# Reading side-chain swaps in a minibinder against an ArsR-type protein

The target is a bacterial HTH arsR-type domain-containing protein.

Target sequence: MNKEMATKVFESLASGIRLDVWRLLVKAGLEGRVAGELASELDIAPNTLSFHLKAMLNTGLLSVEQEGRFLRYRANIPLMLDVIAYLTEECCAGHPEACGVMRAESACSPHVLPAQPCCTKE

Starting binder: SPHYNRVLAILDRHGFAARFEEFVRDFDAYIAEEGAEDVYDFEEDPQTPEEFAEDMAEDFLEEFAEDLSPEEFEEAYENFVAVILERLAAQ

Every structure here is predicted, and every outcome comes from comparing computed interfaces, with nothing measured.

## 1. Phe42 to Thr and Asp45 to Ser

Both swaps sit in a binder loop, where Phe42 lies against target Asn47 and Ser50, and Asp45 against target Pro46. My guess from the predictions is that the pair greatly strengthens binding over the starting design.

Thr42 hydrogen-bonds to target Asn47, while Ser45 keeps the proline contact and adds a backbone hydrogen bond to the same asparagine. Small polar residues probably let the loop settle around its amide, though neither swap can be credited alone. Both carry forward as the best design so far.

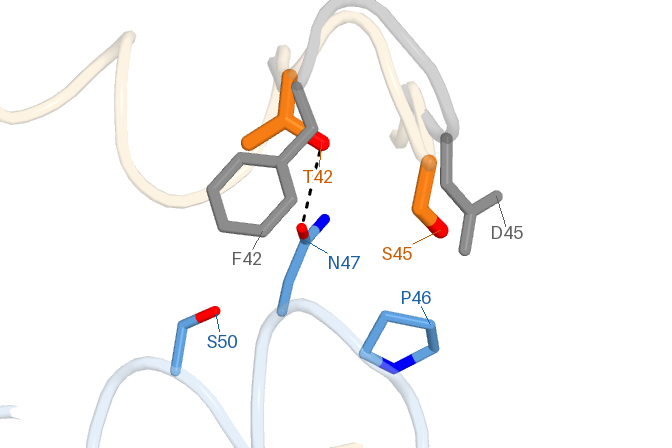
Phe42 to Thr and Asp45 to Ser, with old side chains gray, new ones orange, and target Pro46, Asn47 and Ser50 blue. These views use one predicted model apiece and draw its polar contacts as dashes; the discussion ignores those that don't recur across predictions.

## 2. Phe27 to Trp and Thr42 to Leu

Phe27, in binder helix 2, meets target Phe51, and Thr42 hydrogen-bonds to target Asn47. Think of this pair as a large downgrade to predicted binding from the best design so far.

Both new residues still touch their partners, but leucine has no hydroxyl to make the hydrogen bond. That loss is a likely cause, although tryptophan's bulk may contribute.

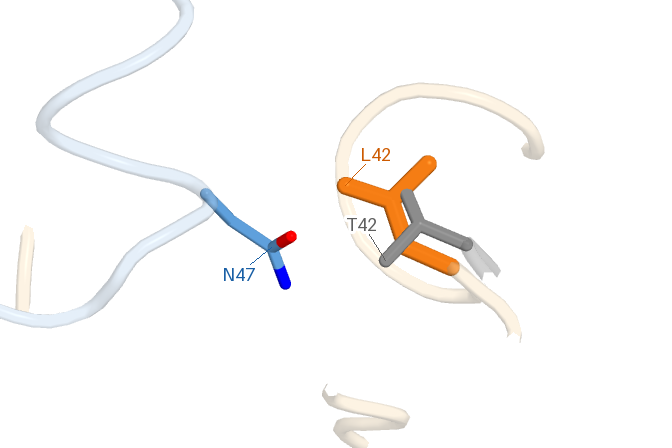
Thr42 to Leu beside target Asn47.

## 3. Gln47 to Asn and Glu63 to Trp

The binder's loop residue Gln47 hydrogen-bonds to target Asn47, and Glu63, in helix 4, to the backbone of target Gly16. With both swaps in, binding drops sharply, per the model.

The shortened loop side chain hardly reaches its partner, and Trp63 trades its hydrogen bond for contact with target Ser15, Gly16 and Leu19. Binder Thr42 also loses its hydrogen bond, and binder Glu34 its salt bridge to target Lys54. Extra surface apparently cannot repay these polar losses.

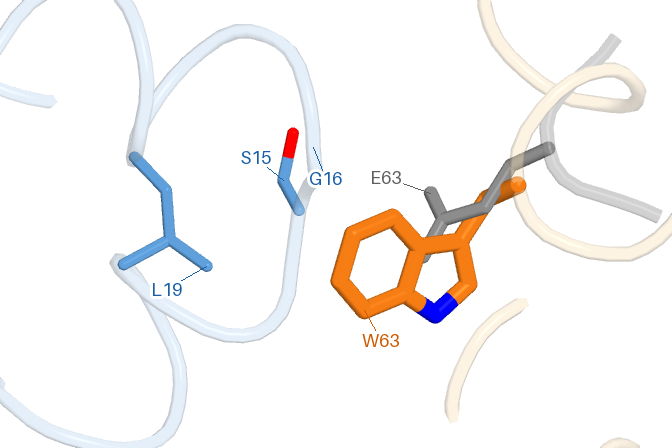
Glu63 to Trp with target Ser15, Gly16 and Leu19.

## 4. Phe27 to Arg and Tyr40 to Phe

Binder Phe27 touches target Phe51, while Tyr40, in helix 3, hydrogen-bonds through its backbone to target Asn47. For predicted binding, this combination is highly detrimental.

The model cannot place the binder reliably, so there are no new contacts to read. A charge beside the target's aromatic ring may be costly, or the tyrosine hydroxyl may matter in a way the contacts do not show.

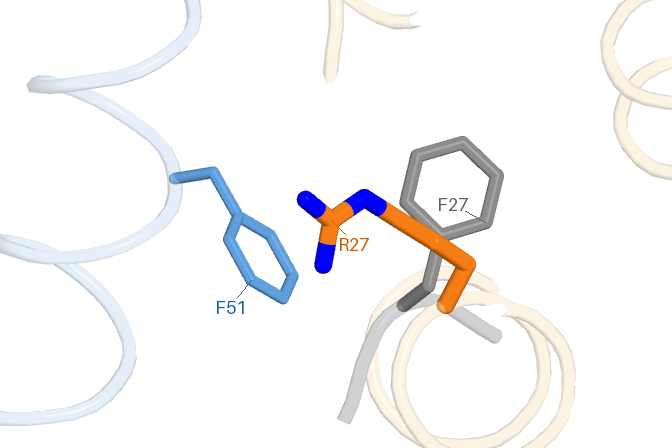
Phe27 to Arg with target Phe51.

## 5. Arg19 to Lys and Phe23 to Asn

In binder helix 2, Arg19 touches target Ala14 and hydrogen-bonds to its backbone, and Phe23 rests against target Phe51. Under these swaps, predicted affinity holds about steady, and neither is kept.

Lys19 preserves the hydrogen bond but sits near the like charge of target Arg18, which loses its salt bridge to binder Asp26. Asn23 makes no lasting contact. Binder Phe60 now reaches target Phe51, perhaps covering for the missing ring.

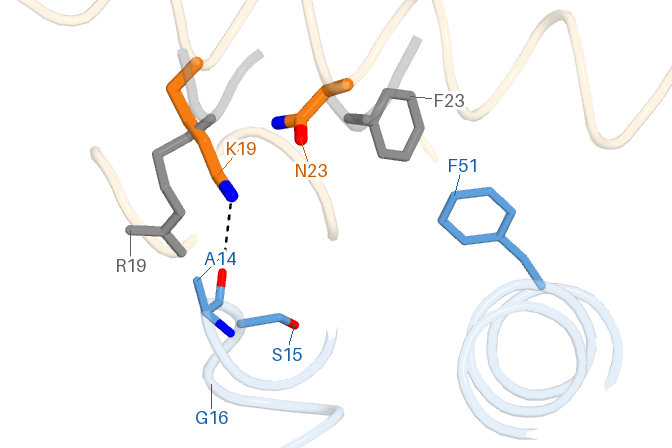
Arg19 to Lys and Phe23 to Asn with target Ala14, Ser15, Gly16 and Phe51.

## 6. Phe23 to Ile and Ser45 to Tyr

Binder Phe23 contacts target Phe51, and binder Ser45 meets target Pro46 and Asn47. My guess from the model is that these swaps leave binding essentially unchanged, so the best design so far stands.

Tyr45 keeps the proline contact and the backbone hydrogen bond, which needs no particular side chain. Ile23 loses steady contact with the target, and binder Phe60 again appears to compensate at target Phe51.

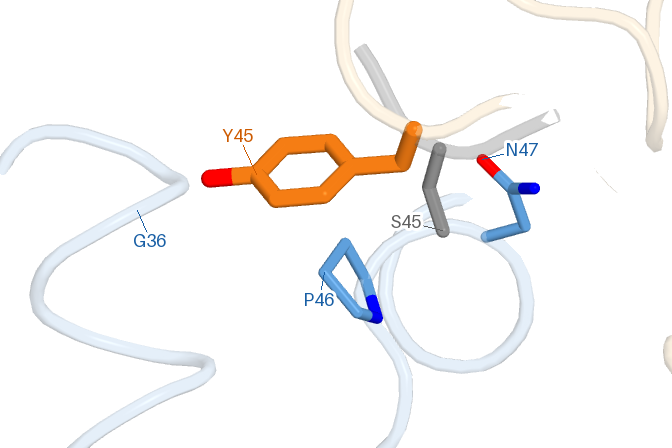
Ser45 to Tyr with target Gly36, Pro46 and Asn47.

## 7. Asp55 to Leu and Glu63 to Tyr

These acids belong to binder helix 4, where Asp55 touches target Ala45 and Glu63 hydrogen-bonds to the backbone of target Gly16. Think of the pair as a major downgrade to computed binding.

No dependable arrangement of the complex emerges. A carboxylate is a good acceptor for a backbone NH, so losing Glu63 plausibly hurts, but a greasy residue at binder position 55 could also be responsible.

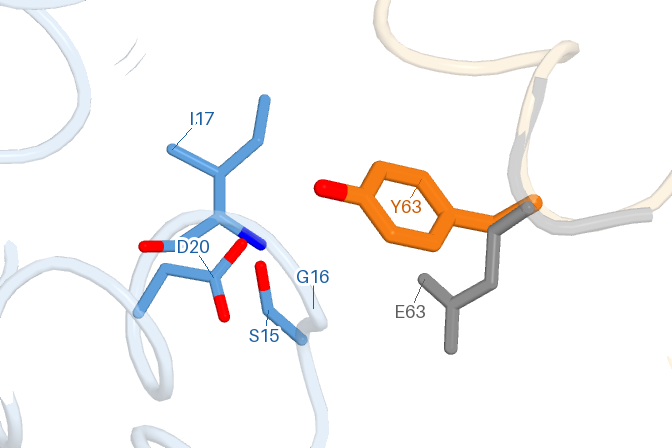
Glu63 to Tyr with target Ser15, Gly16, Ile17 and Asp20.

## 8. Tyr40 to Gln and Phe52 to Thr

Both binder residues engage target Asn47, Tyr40 through its backbone and Phe52 by packing from helix 4. Try them together and binding falls steeply, per the model.

The binder shifts, leaving Gln40 just grazing target Arg69. Thr52 gains a hydrogen bond to target Asn47, but binder Thr42 lets go of that residue and binder Ser45 leaves target Pro46. The aromatic rings may help hold the loop in position.

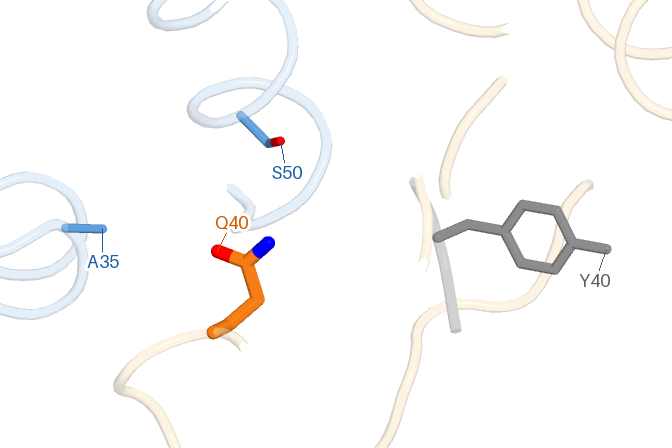
Tyr40 to Gln with target Ala35 and Ser50, the earlier binder overlaid on the variant's pose.

## 9. Gln47 to Arg and Asp55 to Val

Binder Gln47 hydrogen-bonds to target Asn47, and binder Asp55 lies against target Ala45. For modelled binding, these swaps are strongly detrimental.

The docking is too uncertain to interpret. Arginine is longer than glutamine and its side chain cannot accept a hydrogen bond, while branched valine is a mediocre helix former, so either could be at fault.

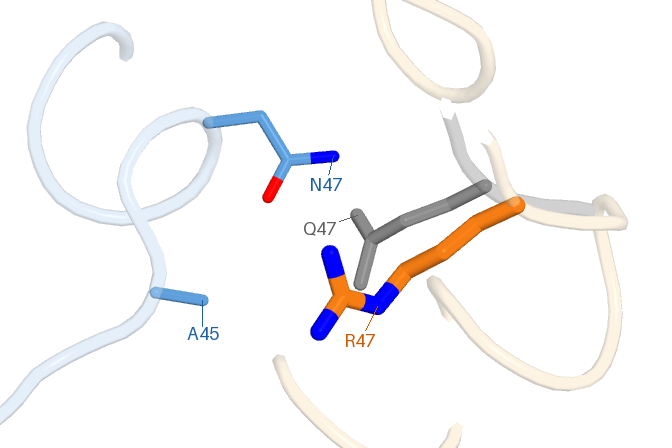
Gln47 to Arg on the binder, with target Ala45 and Asn47.

## 10. Val39 to Asp and Phe52 to Leu

Val39, in binder helix 3, only brushes target Asn47, whereas binder Phe52 sits against it. Under this pair, expected affinity goes down.

Leu52 retains its contact, and Asp39 reaches target Arg69 and Phe70, forming a salt bridge with the arginine. However, the binder moves, and its Asp26 and Glu34 lose their bridges to target Arg18 and Lys54. The new placement seems to cost more than it gains.

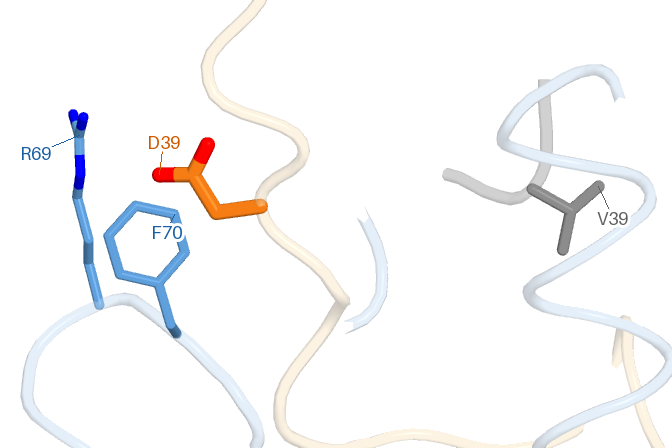
Val39 to Asp with target Arg69 and Phe70, the earlier binder overlaid on the variant's pose.

## 11. Tyr30 to Gln and Val39 to Ser

Tyr30, in binder helix 2, spreads across target Ser50, Phe51 and Lys54, while binder Val39 has only a glancing contact with target Asn47. My guess, going by the prediction, is that these swaps weaken binding severely.

The model finds no convincing placement. I suspect the loss of tyrosine's broad ring, which glutamine cannot imitate, though the valine swap may share the blame.

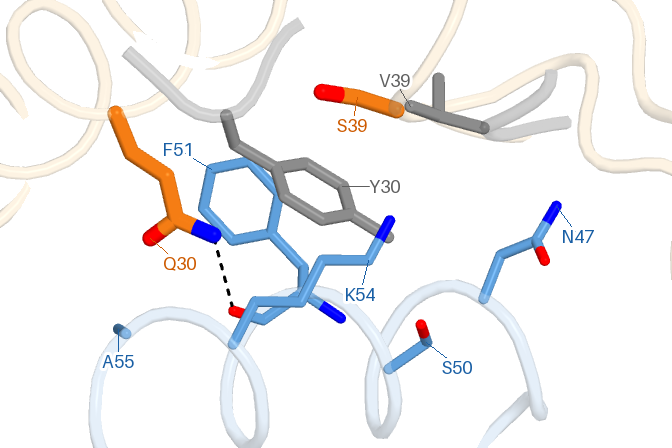
Tyr30 to Gln and Val39 to Ser with target Asn47, Ser50, Phe51, Lys54 and Ala55.

## 12. Arg19 to His and Glu22 to Asp

In binder helix 2, Arg19 hydrogen-bonds to the backbone of target Ala14, and Glu22 touches the similarly charged target Glu11. Think of these as roughly neutral swaps for predicted binding, with neither carried forward.

His19 loses the hydrogen bond, Asp22 still sits near the target's acid, and binder Asp26 loses its salt bridge to target Arg18. The lack of a penalty suggests that this end of the interface bears little load.

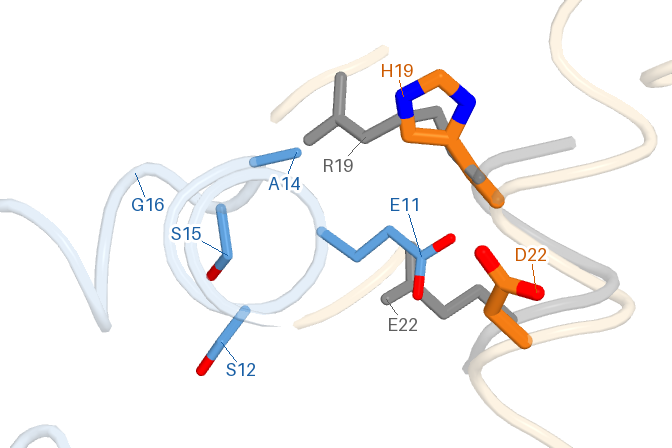
Arg19 to His and Glu22 to Asp with target Glu11, Ser12, Ala14, Ser15 and Gly16.

## 13. Phe23 to Gly and Val39 to Leu

Binder Phe23 leans on target Phe51, and binder Val39 skims target Asn47. With these two swapped, binding drops a long way, per the model.

The binder's position becomes uncertain, so contacts offer no explanation. Variants with Asn or Ile at position 23 hold steady, which argues against ring loss alone. Flexible glycine may destabilize helix 2, or Leu39 may fit poorly.

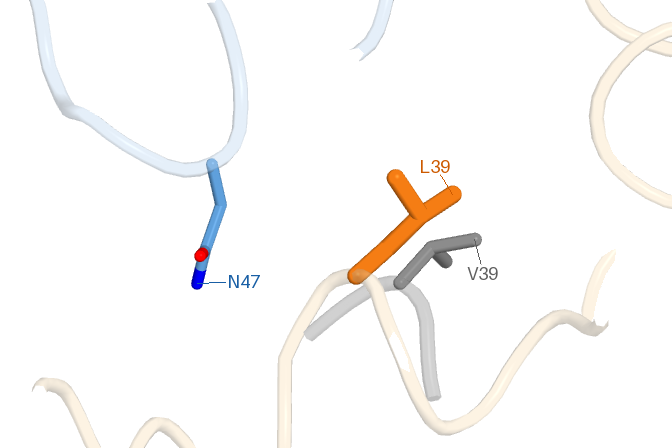
Val39 to Leu near target Asn47, with the variant superimposed on the earlier design's pose.

## 14. Glu22 to Gln and Asp55 to Glu

Binder Glu22 sits against target Glu11, and binder Asp55 against target Ala45. For computed binding, this pair is about neutral and is not kept.

Gln22 removes the charge repulsion but also most of the contact, while Glu55 preserves both its charge and its partner. Binder Asp59 loses a hydrogen bond to target His52 and binder Thr42 packs less closely, so small gains and losses may cancel.

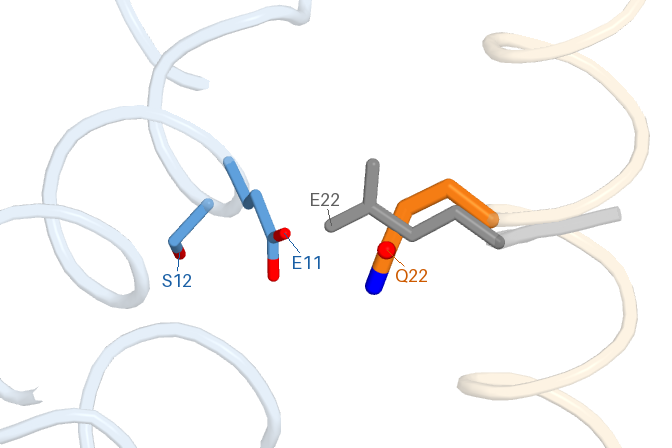
Glu22 to Gln with target Glu11 and Ser12.

## 15. Tyr30 to Met and Gln47 to Thr

Binder Tyr30 covers target Ser50, Phe51 and Lys54, and binder Gln47 hydrogen-bonds to target Asn47. Under these swaps, predicted affinity goes far down.

There is no trustworthy complex to inspect. Methionine lacks the flat ring and threonine the reach of glutamine, so both contacts probably suffer. That fits the earlier variants at these positions, although none isolates either one.

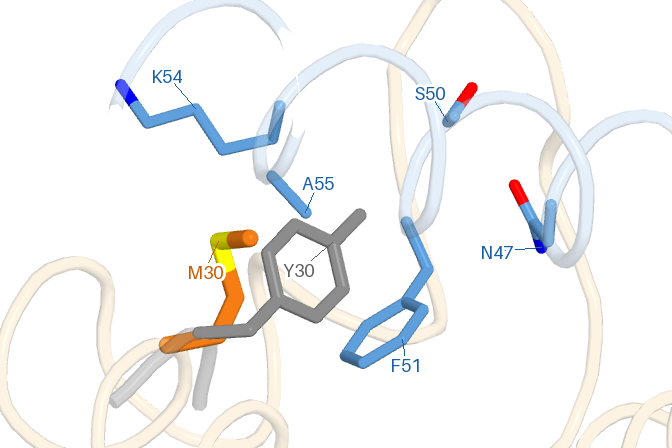
Tyr30 to Met with target Asn47, Ser50, Phe51, Lys54 and Ala55.

## 16. Glu22 to Arg and Phe27 to Asn

On binder helix 2, Glu22 faces target Glu11 and Phe27 meets target Phe51. My guess from the model is that binding stays about the same, leaving the best design so far in place.

Arg22 hydrogen-bonds to the backbones of target Glu11 and Ala14 but approaches positively charged target Arg18. Asn27 scarcely reaches target Phe51. Either the binder's ring is dispensable or the new bonds offset its loss, so the drops in variants 2 and 4 need not reflect losing Phe27 itself.

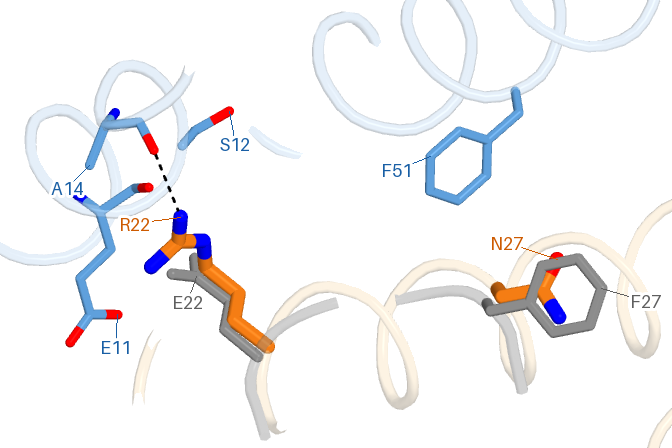
Glu22 to Arg and Phe27 to Asn with target Glu11, Ser12, Ala14 and Phe51.

## 17. Glu33 to Gln and Asp55 to Tyr

Glu33, in binder helix 2, forms a salt bridge with target Lys54, and binder Asp55 contacts target Ala45. Think of this pair as a downgrade to expected binding.

Gln33 only grazes target Lys54 and Asn58, while Tyr55 keeps the alanine contact. The missing salt bridge is the simplest explanation, though every variant that removes the acid at binder position 55 also fares worse.

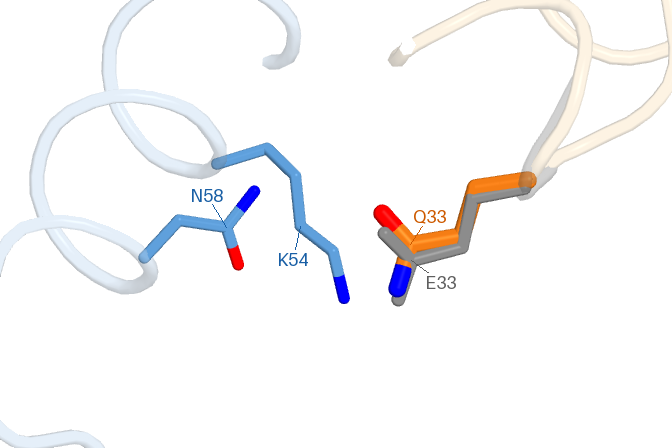
Glu33 to Gln with target Lys54 and Asn58.

## 18. Glu22 to Asn and Asp59 to Ala

Binder Glu22 lies against target Glu11, while Asp59, in binder helix 4, touches target Thr48 and hydrogen-bonds to target His52. Try both swaps and binding rises, per the model, so both are kept.

Asn22 holds its contact without the like charge, and binder Glu33 gains a hydrogen bond to target Asn58. Ala59 only brushes target Ile17 and Thr48. Alanine favors helices and avoids the cost of partly burying a charge, which may outweigh the lost bond. Neutralizing position 22 brings no clear gain in variant 14, but the two contributions here cannot be separated.

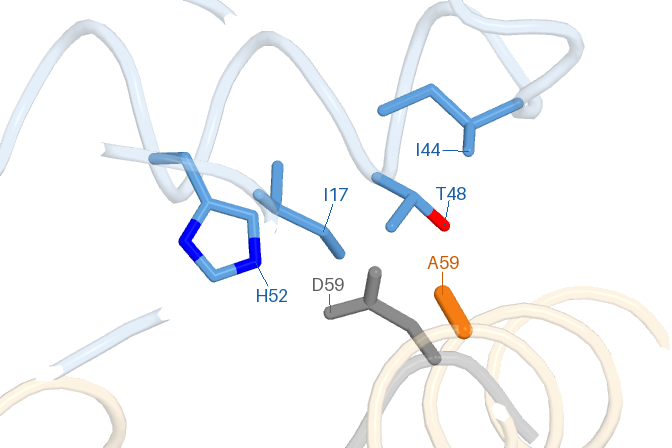
Asp59 to Ala with target Ile17, Ile44, Thr48 and His52.

## The best design and what this target wants

Variant 18 is the best overall, with predicted binding far better than the start. It carries Glu22 to Asn, Phe42 to Thr, Asp45 to Ser and Asp59 to Ala.

Final binder: SPHYNRVLAILDRHGFAARFENFVRDFDAYIAEEGAEDVYDTEESPQTPEEFAEDMAEAFLEEFAEDLSPEEFEEAYENFVAVILERLAAQ

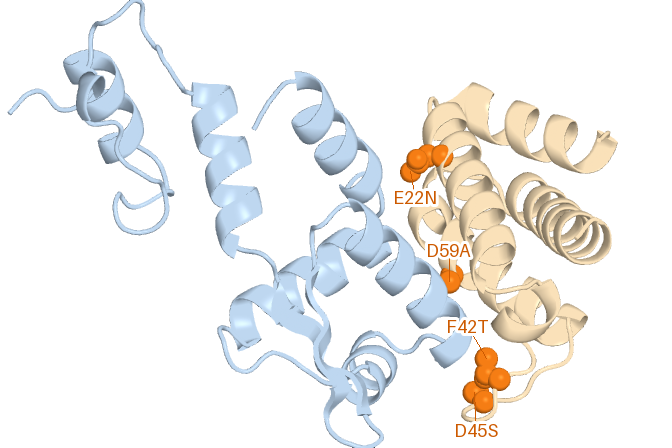
The final complex, with the target pale blue, the binder pale orange and side chains that differ from the start as orange spheres.

The predictions favor a binder that surrounds target Asn47 with hydrogen bonds. These come from a small hydroxyl side chain at binder position 42, a full-length glutamine at 47, and the backbones of 40 and 45, with Phe52 packed alongside. They also favor a broad ring at binder position 30 over target Ser50, Phe51 and Lys54, acids at 33 and 34 for that lysine, and Glu63 for the backbone of target Gly16. The best design pairs a neutral amide at binder position 22 with a small, uncharged residue at 59.

Binder positions 19, 22, 23 and 45 look more forgiving. The predictions argue against glycine at 23, Trp or Arg at 27, hydrophobic residues at 42 or 55, aromatics at 63, and swaps at 39, 40 or 52, some of which accompany a shifted binder. Because all the swaps come in pairs, each preference for a single position remains an inference.